Scientist: This site on the Veg protein, from the Terrabacteria group, mixes lysines and glutamates with nonpolar patches, so an antibody must cover greasy surface without stranding charges.

The target is: MIEKIKNNLKEHLGEEVKIVFNSGRNRVEEYNAIITQMYNFVFVVKLIDGVNETKSFTYSDILTQTVEIQYQQK

The starting Fv, numbered sequentially along each chain, is: VH: QVQLVESGPEMRKPGESLKISCKTSGYTFTNYSIAWVRQLPGKGLQWMGIIFTGSGNTRYHPSVQGHVTMSTDSSLTTAYLQWSSLKASDTGIYYCARDSDDEGNYLFWASWGQGTLVTVSS VL: DIQLTQSPDSLAVSLGERATINCKSSQSLSFGDDDKAFLAWYQHKSGQPPKLLFFWASIRASGVSDRFSGSGSGTDFTLTIDNLQAEDVALYYCQHALRGPYNFGQGTKLEIK

Predicted complex (target, then binder):
């Protein structure tokens, strides 16, 4: 559950992932980002698509499908 | 206390197989990744790869991809590095390392085995 | 792939003096206004495993003397050893943790002059 989500994110720490953010009302935003840090309840990404913005999400955001992380092929 | 204890020195000829081990203790094995780092004669440290012990997923440095295999046995809390066919150029010291247990500091290698000397010569 | 180049390859410094080791990355290891960088420093003494000195470029690992300091951001990083002691004779390496392979620098040999 949450621990499985944390373990998956940990495997890609420092690596580029695609973030799909489901903002509701059929709006979906996609970002290329690097997972920079992981804490007990939140993780931090840095967006690389020209904005260089830092965002944080909870692991629950992934569980509820508000945020989807698309990991790259190895 | 966290300990990583590597298997003893090995002597082999080119073409022979070898499997060395890194026995861990003092922590939950599946919660931390294991990296392998080597030092060849006259060379610096070289990161060889990482195994994520919870999933068994591996990532190799391109220079050793296809030449070595990393694996684990969770019941023995042990990580392995193996060659199916050694080369003389594999001679060196092989370290295992565990990632940091500090929040937010993963992929920084804080705990190390003592190293395994591997000698490959005709 | 991200490459790390250290300078100098070797240096000799008198006891009590300051040693400075530089590490340059082929790509930025930090992003935006965040000062955290995906860089670590290691000390490797003969006959011992490597020892983590700094992570996030500047955060001292447990058990590391305050004579050591790490600094830098972006592509340029520095390890400084003040009041050099005989026990500081070692090889020193930077390593990145951003997008594998997680290469080490080529190393810097520190000796007593």
């Amino acid at each position: 559950m949450i621990e499985k989500i944390k373990n998956n994110l940990k495997e890609h720490l420092g690596e580029e992932v695609k973030i799909v953010f489901n903002s509701g009302r059929n709006r979906v935003e996609e970002y290329n980002a690097i997972i920079t840090q992981m804490y007990n309840f939140v993780f931090v990404v840095k967006l690389i698509d020209g904005v260089n913005e830092t965002k944080s999400f909870t692991y629950s955001d992934i569980l509820t499908q508000t945020v989807e992380i698309q990991y790259q092929q190895k | 206390q966290v300990q990583l204890v590597e298997s003893g020195p090995e002597m082999r000829k080119p073409g022979e197989s070898l499997k060395i081990s890194c026995k861990t203790s003092g922590y939950t094995f599946t919660n931390y990744s294991i990296a392998w780092v080597r030092q060849l004669p006259g060379k610096g440290l070289q990161w060889m790869g990482i195994i994520f012990t919870g999933s068994g997923n591996t990532r190799y440095h391109p220079s050793v991809q296809g030449h070595v295999t990393m694996s684990t046995d969770s019941s023995l809390t042990t990580a392995y590095l193996q060659w199916s066919s050694l080369k003389a150029s594999d001679t060196g010291i092989y370290y295992c390392a565990r990632d940091s247990d500090d929040e937010g500091n993963y992929l920084f290698w804080a705990s190390w085995g003592q190293g395994t000397l591997v000698t490959v010569s005709s | 792939d991200i490459q790390l180049t250290q300078s100098p390859d070797s240096l000799a410094v008198s006891l009590g003096e300051r040693a400075t080791i530089n590490c340059k990355s082929s790509q930025s290891l930090s992003f935006g206004d965040d000062d955290k960088a995906f860089l670590a420093w290691y000390q490797h003494k003969s006959g011992q495993p490597p020892k983590l000195l700094f992570f996030w470029a500047s955060i001292r690992a447990s058990g590391v003397s305050d004579r050591f300091s790490g600094s830098g951001s972006g592509t340029d990083f520095t390890l400084t050893i003040d009041n050099l002691q005989a026990e500081d004779v070692a090889l020193y390496y930077c390593q990145h943790a951003l997008r594998g392979p997680y290469n080490f620098g080529q190393g810097t040999k520190l000796e007593i002059k």

Colleague: Every structure and outcome here is computed, and none is measured.

Scientist: How does heavy-chain F to Y at position 52, with N to R at 57, stack up against the start?

Colleague: Roughly level in predicted binding. Both rings pack against target E11. Where N57 hydrogen-bonds to E11, R57 reaches its backbone and forms a salt bridge with target E15. But the pose shifts and heavy-chain L107 leaves target L13, perhaps cancelling any benefit. We keep the start.

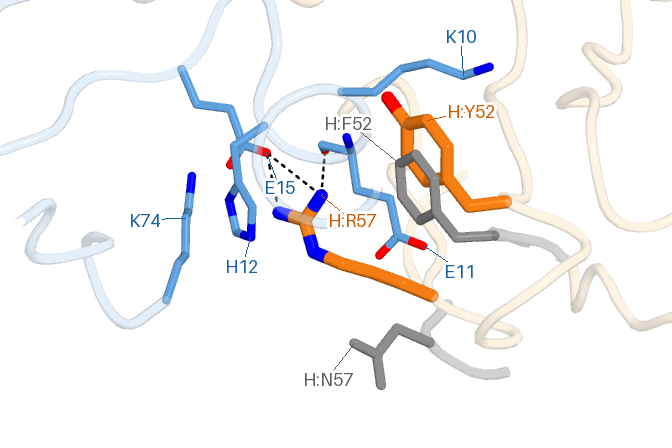
Heavy-chain F to Y at 52 and N to R at 57 near target E11 and E15, with old side chains gray, new ones orange and target residues blue. Here and below, any dashes link polar atoms that lie close in one sampled model; the discussion ignores those that don't recur across predictions.

Scientist: Is heavy-chain S to G at position 55, with N to R at 57, a downgrade?

Colleague: Yes, a predicted downgrade, with no reliable pose. S55 and N57 both hydrogen-bond to target E11, and replacing them together may loosen that grip.

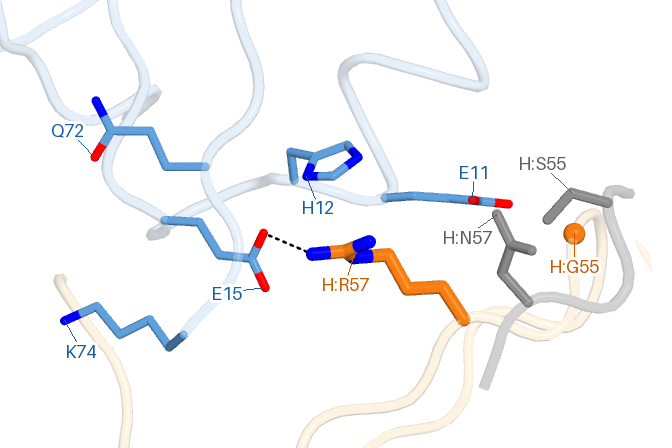
Heavy-chain S to G at 55 and N to R at 57 near target E11, H12 and E15.

Scientist: Do we gain binding from heavy-chain N to E at position 31, plus light-chain F to H at 38 and W to Q at 56?

Colleague: No, the prediction is neutral. E31 keeps the backbone hydrogen bond to target K10 but nears the like charge of target E3. H38 trades packing on target G14 and T36 for a hydrogen bond to the T36 backbone, while Q56 only grazes target Q37, which tryptophan covers. The start stands.

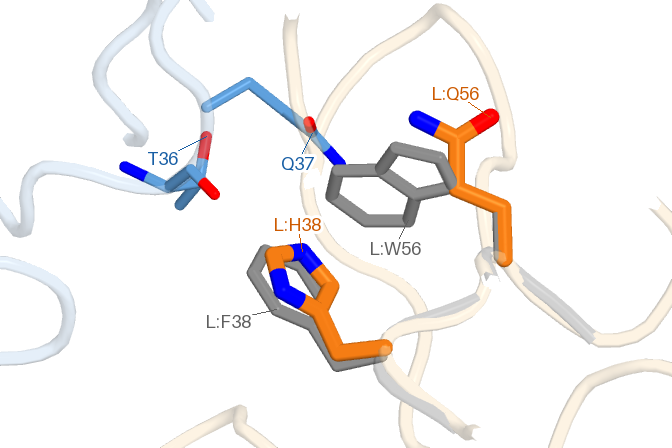
Light-chain F to H at 38 and W to Q at 56 near target T36 and Q37, with the old binder laid onto the new pose.

Scientist: Would I regret ordering light-chain F to I at position 38?

Colleague: Probably; predicted binding gets worse. F38 lies against target G14 and T36, and isoleucine yields no dependable pose. This version of the interface may need the ring's reach.

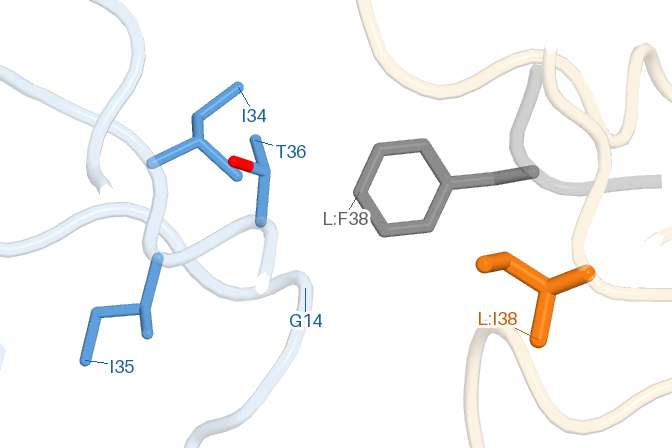
Light-chain F to I at 38 near target G14 and T36.

Scientist: Say we engineer in heavy-chain F to L at position 52. Gain, loss or no real change?

Colleague: A predicted loss, with the pose uncertain. Leucine is still greasy, so the flat aromatic face may be what suits the carbon chain of target E11.

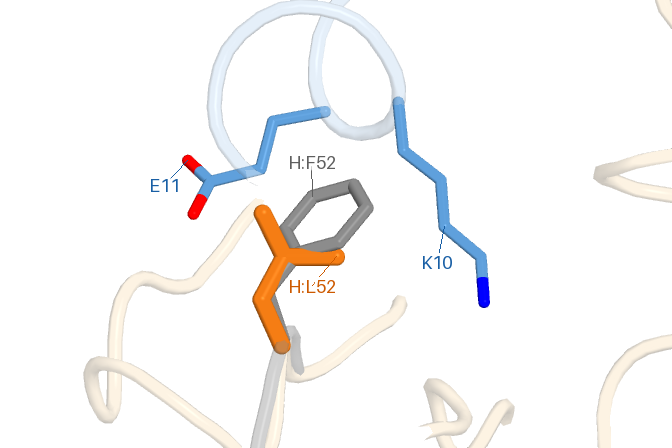
Heavy-chain F to L at 52 near target K10 and E11, laid onto the earlier design's pose.

Scientist: Might heavy-chain F to S at position 52, with light-chain K to S at 36 and Y to R at 102, bind more poorly?

Colleague: Yes, poorer binding is expected, and no clear pose emerges. This removes the ring against target E11 and the tyrosine that hydrogen-bonds to target E15, while K36 only brushes target Q37. I can't apportion the blame.

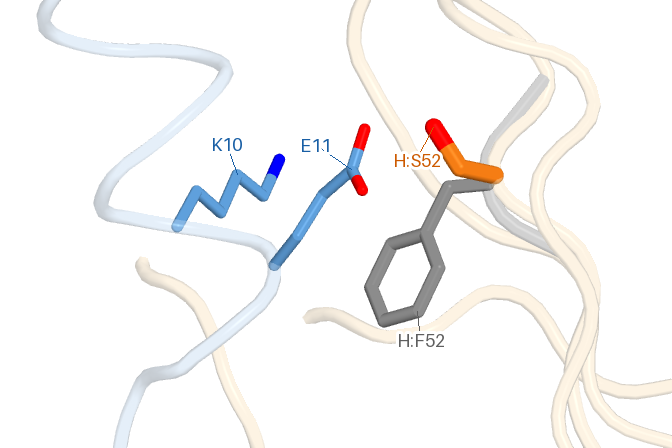
Heavy-chain F to S at 52 near target K10 and E11, laid onto the earlier design's pose.

Scientist: How does heavy-chain F to Y at position 52 and N to R at 57, plus light-chain P to M at 101, compare with the start?

Colleague: It is predicted ahead and becomes the best design so far. Y52 keeps the packing on target E11, and R57 bonds to that residue's backbone. Light-chain R99 gains a salt bridge with target E16, though light-chain F31 loses some packing. Only M101 separates this from the first step, yet neither it nor proline steadily touches the target. The effect may be indirect, through loop shape.

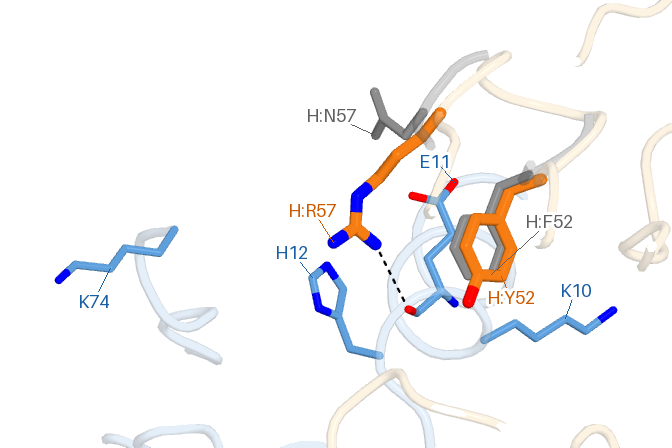
Heavy-chain F to Y at 52 and N to R at 57 near target K10, E11 and H12.

Scientist: Should heavy-chain S to G at position 55, with light-chain K to L at 36, count as a downgrade from that?

Colleague: No, a predicted upgrade, and we carry both forward. Glycine gives up the hydrogen bond to target E11, but heavy-chain Y52 adds packing on target K10, and R57 on E11. Perhaps the loop settles closer. L36 merely skims target T36, as lysine does Q37. Neither change earns sole credit, and G55 also appears in the unfavorable second step, so context seems to matter.

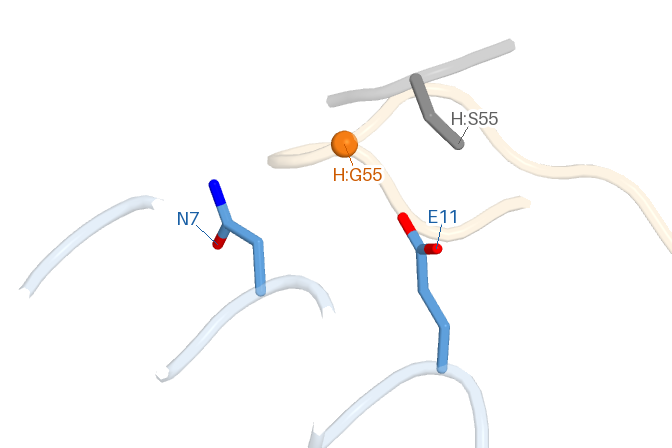
Heavy-chain S to G at 55 near target N7 and E11.

Scientist: Is heavy-chain Y to F at position 52, G to E at 55 and R to N at 57 a gain-of-binding variant?

Colleague: No, it loses heavily in the prediction and has no trustworthy pose. It removes the arginine that holds target E11 and H12, and plausibly puts a repelling acid beside E11.

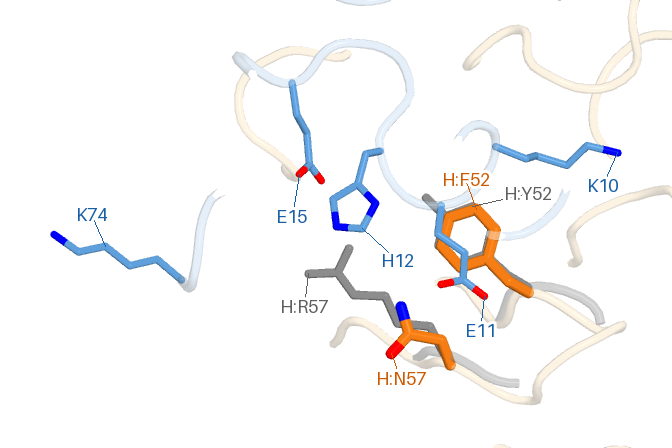
Heavy-chain Y to F at 52 and R to N at 57 near target K10, E11 and H12, laid onto the earlier design's pose.

Scientist: Would I regret heavy-chain G to N at position 54 with Y to S at 106?

Colleague: Probably; predicted binding gets far worse. N54 adds a hydrogen bond to target N8, where glycine hardly makes contact. But Y106 packs against target K10, L13 and M38, and serine holds none of them. That vacated patch is the likelier cause.

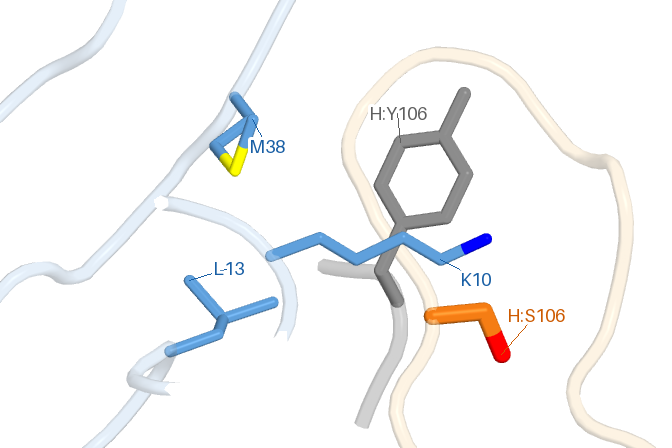
Heavy-chain Y to S at 106 near target K10, L13 and M38.

Scientist: Say we make heavy-chain N to D at position 31, G to S at 55 and G to D at 104. Gain, loss or neither?

Colleague: A large predicted loss. D31 keeps the backbone bond to target K10, and S55 regains its bond to target E11. However, the backbone hydrogen bond between G104 and target M38 disappears and the pose moves. That close approach may leave no room for a side chain.

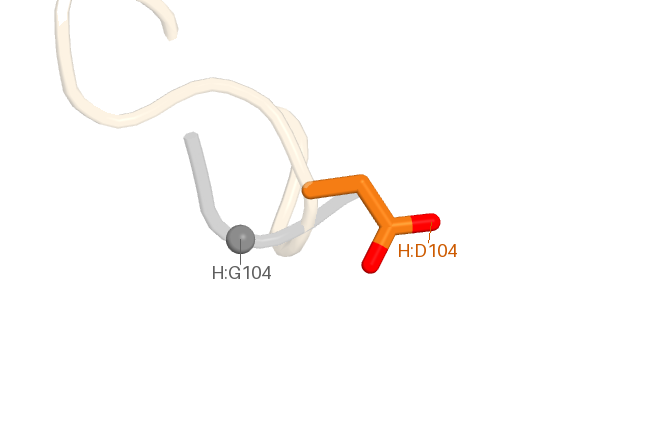
Heavy-chain G to D at 104, with the old binder laid onto the new pose and no target residue close enough to draw.

Scientist: Might heavy-chain Y to F at position 52, G to D at 54 and Y to T at 106 bind more poorly?

Colleague: Yes, far poorer binding is expected, and the pose is unresolved. Threonine is probably too short to span target K10, L13 and M38, though the other changes may contribute.

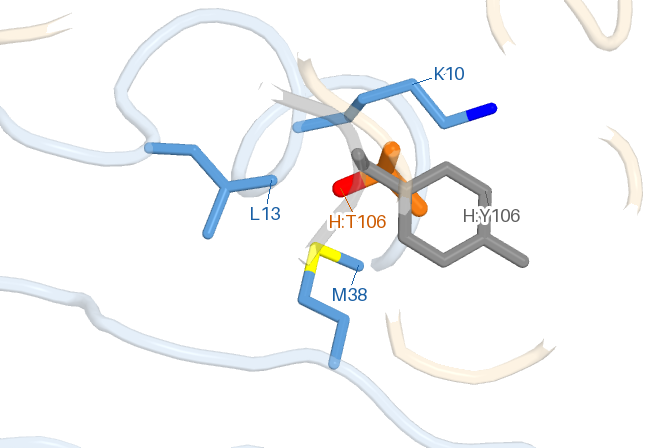
Heavy-chain Y to T at 106 near target K10, L13 and M38.

Scientist: How does heavy-chain L to T at position 107 stack up against the best design so far?

Colleague: Far behind in predicted binding, with no convincing pose. L107 rests on target L13, and a shorter, more polar side chain presumably breaks that hydrophobic pairing. Here a single change is responsible.

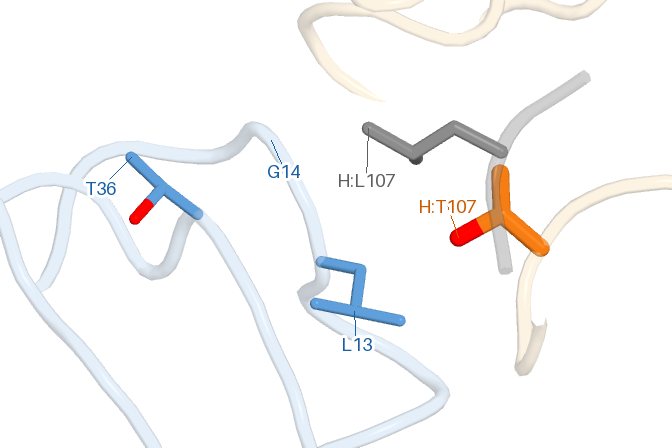
Heavy-chain L to T at 107 near target L13.

Scientist: Is heavy-chain G to H at position 104, with Y to Q at 106, a downgrade?

Colleague: Yes, a predicted downgrade. H104 loses the backbone bond to target M38 and scarcely reaches target Y39. Q106 still packs on target L13 and M38 and bonds to the M38 backbone, but misses K10. That partial coverage may explain a milder loss than with serine or threonine.

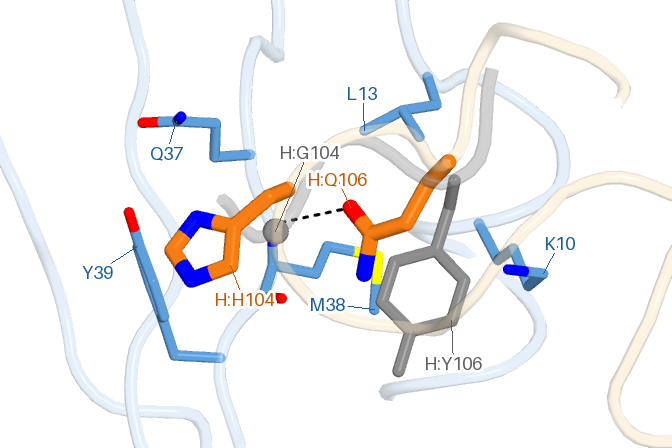
Heavy-chain G to H at 104 and Y to Q at 106 near target L13, M38 and Y39.

Scientist: Do we gain binding from heavy-chain T to S at position 30, G to L at 104 and N to K at 105?

Colleague: No, predicted binding falls sharply, leaving no credible pose. T30 and N105 make only glancing contacts, so I suspect leucine disrupts the backbone pairing of G104 with target M38, though this step doesn't isolate it.

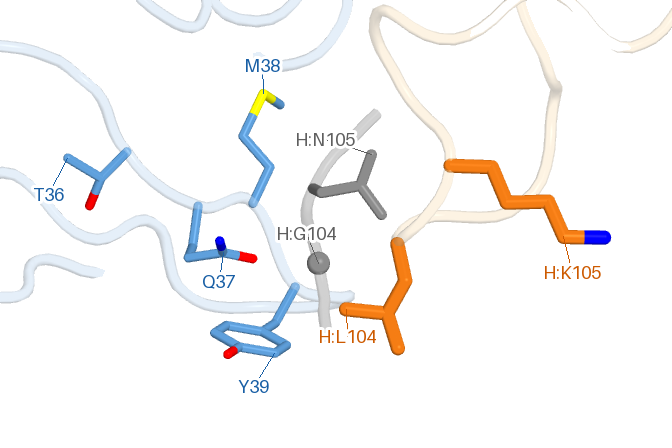
Heavy-chain G to L at 104 and N to K at 105 near target Q37, M38 and Y39.

Scientist: Would I regret light-chain F to I at position 38 on the best design so far?

Colleague: No, it improves predicted binding, and we keep it. Here F38 packs on target G14 and I34, whereas I38 sits on T36. Light-chain F31 trades its backbone bond to target K46 for packing, light-chain D33 meets target E53, and heavy-chain R57 gains a salt bridge with target E15. The same change hurts the start, so its value apparently depends on the surrounding residues.

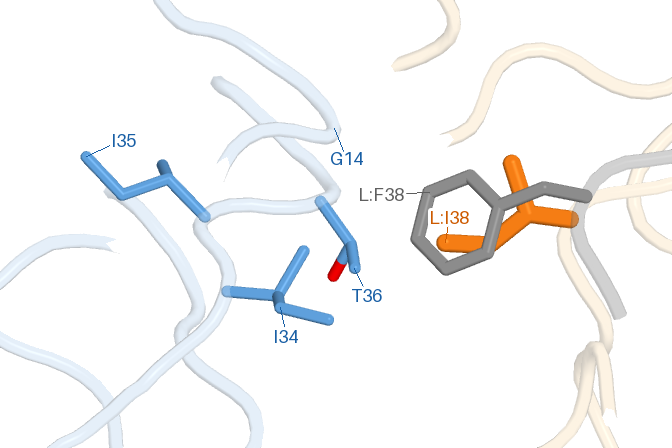
Light-chain F to I at 38 near target G14, I34 and T36.

Scientist: Which design comes out best overall?

Colleague: That one, with heavy-chain Y52, G55 and R57 and light-chain L36, I38 and M101. It is predicted to bind far better than the start, with moderate confidence in the interface.

Its sequence is: VH: QVQLVESGPEMRKPGESLKISCKTSGYTFTNYSIAWVRQLPGKGLQWMGIIYTGGGRTRYHPSVQGHVTMSTDSSLTTAYLQWSSLKASDTGIYYCARDSDDEGNYLFWASWGQGTLVTVSS VL: DIQLTQSPDSLAVSLGERATINCKSSQSLSFGDDDLAILAWYQHKSGQPPKLLFFWASIRASGVSDRFSGSGSGTDFTLTIDNLQAEDVALYYCQHALRGMYNFGQGTKLEIK

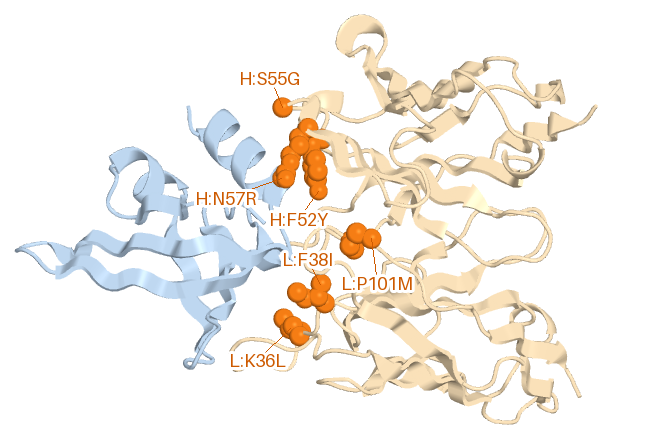
The whole final complex, with the target pale blue, the binder pale orange and side chains that differ from the start as orange spheres.

Scientist: What does this target want from a binder?

Colleague: The predictions favor a hydrophobic center, with heavy-chain L107 on target L13 and a large side chain like Y106 across K10, L13 and M38. Beside it, they favor heavy-chain G104 pairing with the M38 backbone. Around that, they favor an aromatic ring at heavy-chain 52 against target K10 and E11, and arginines facing the acids: heavy-chain R57 and R59 at E15, and light-chain R99 at E16. Light-chain F31 covers target I34, K46 and I48, while I38 suits T36 only in the later design.

They argue against shortening heavy-chain L107 or losing the ring at 52. Less certainly, since those changes come bundled with others, they disfavor small polar residues at heavy-chain 106, any side chain at 104 and an acid at 55.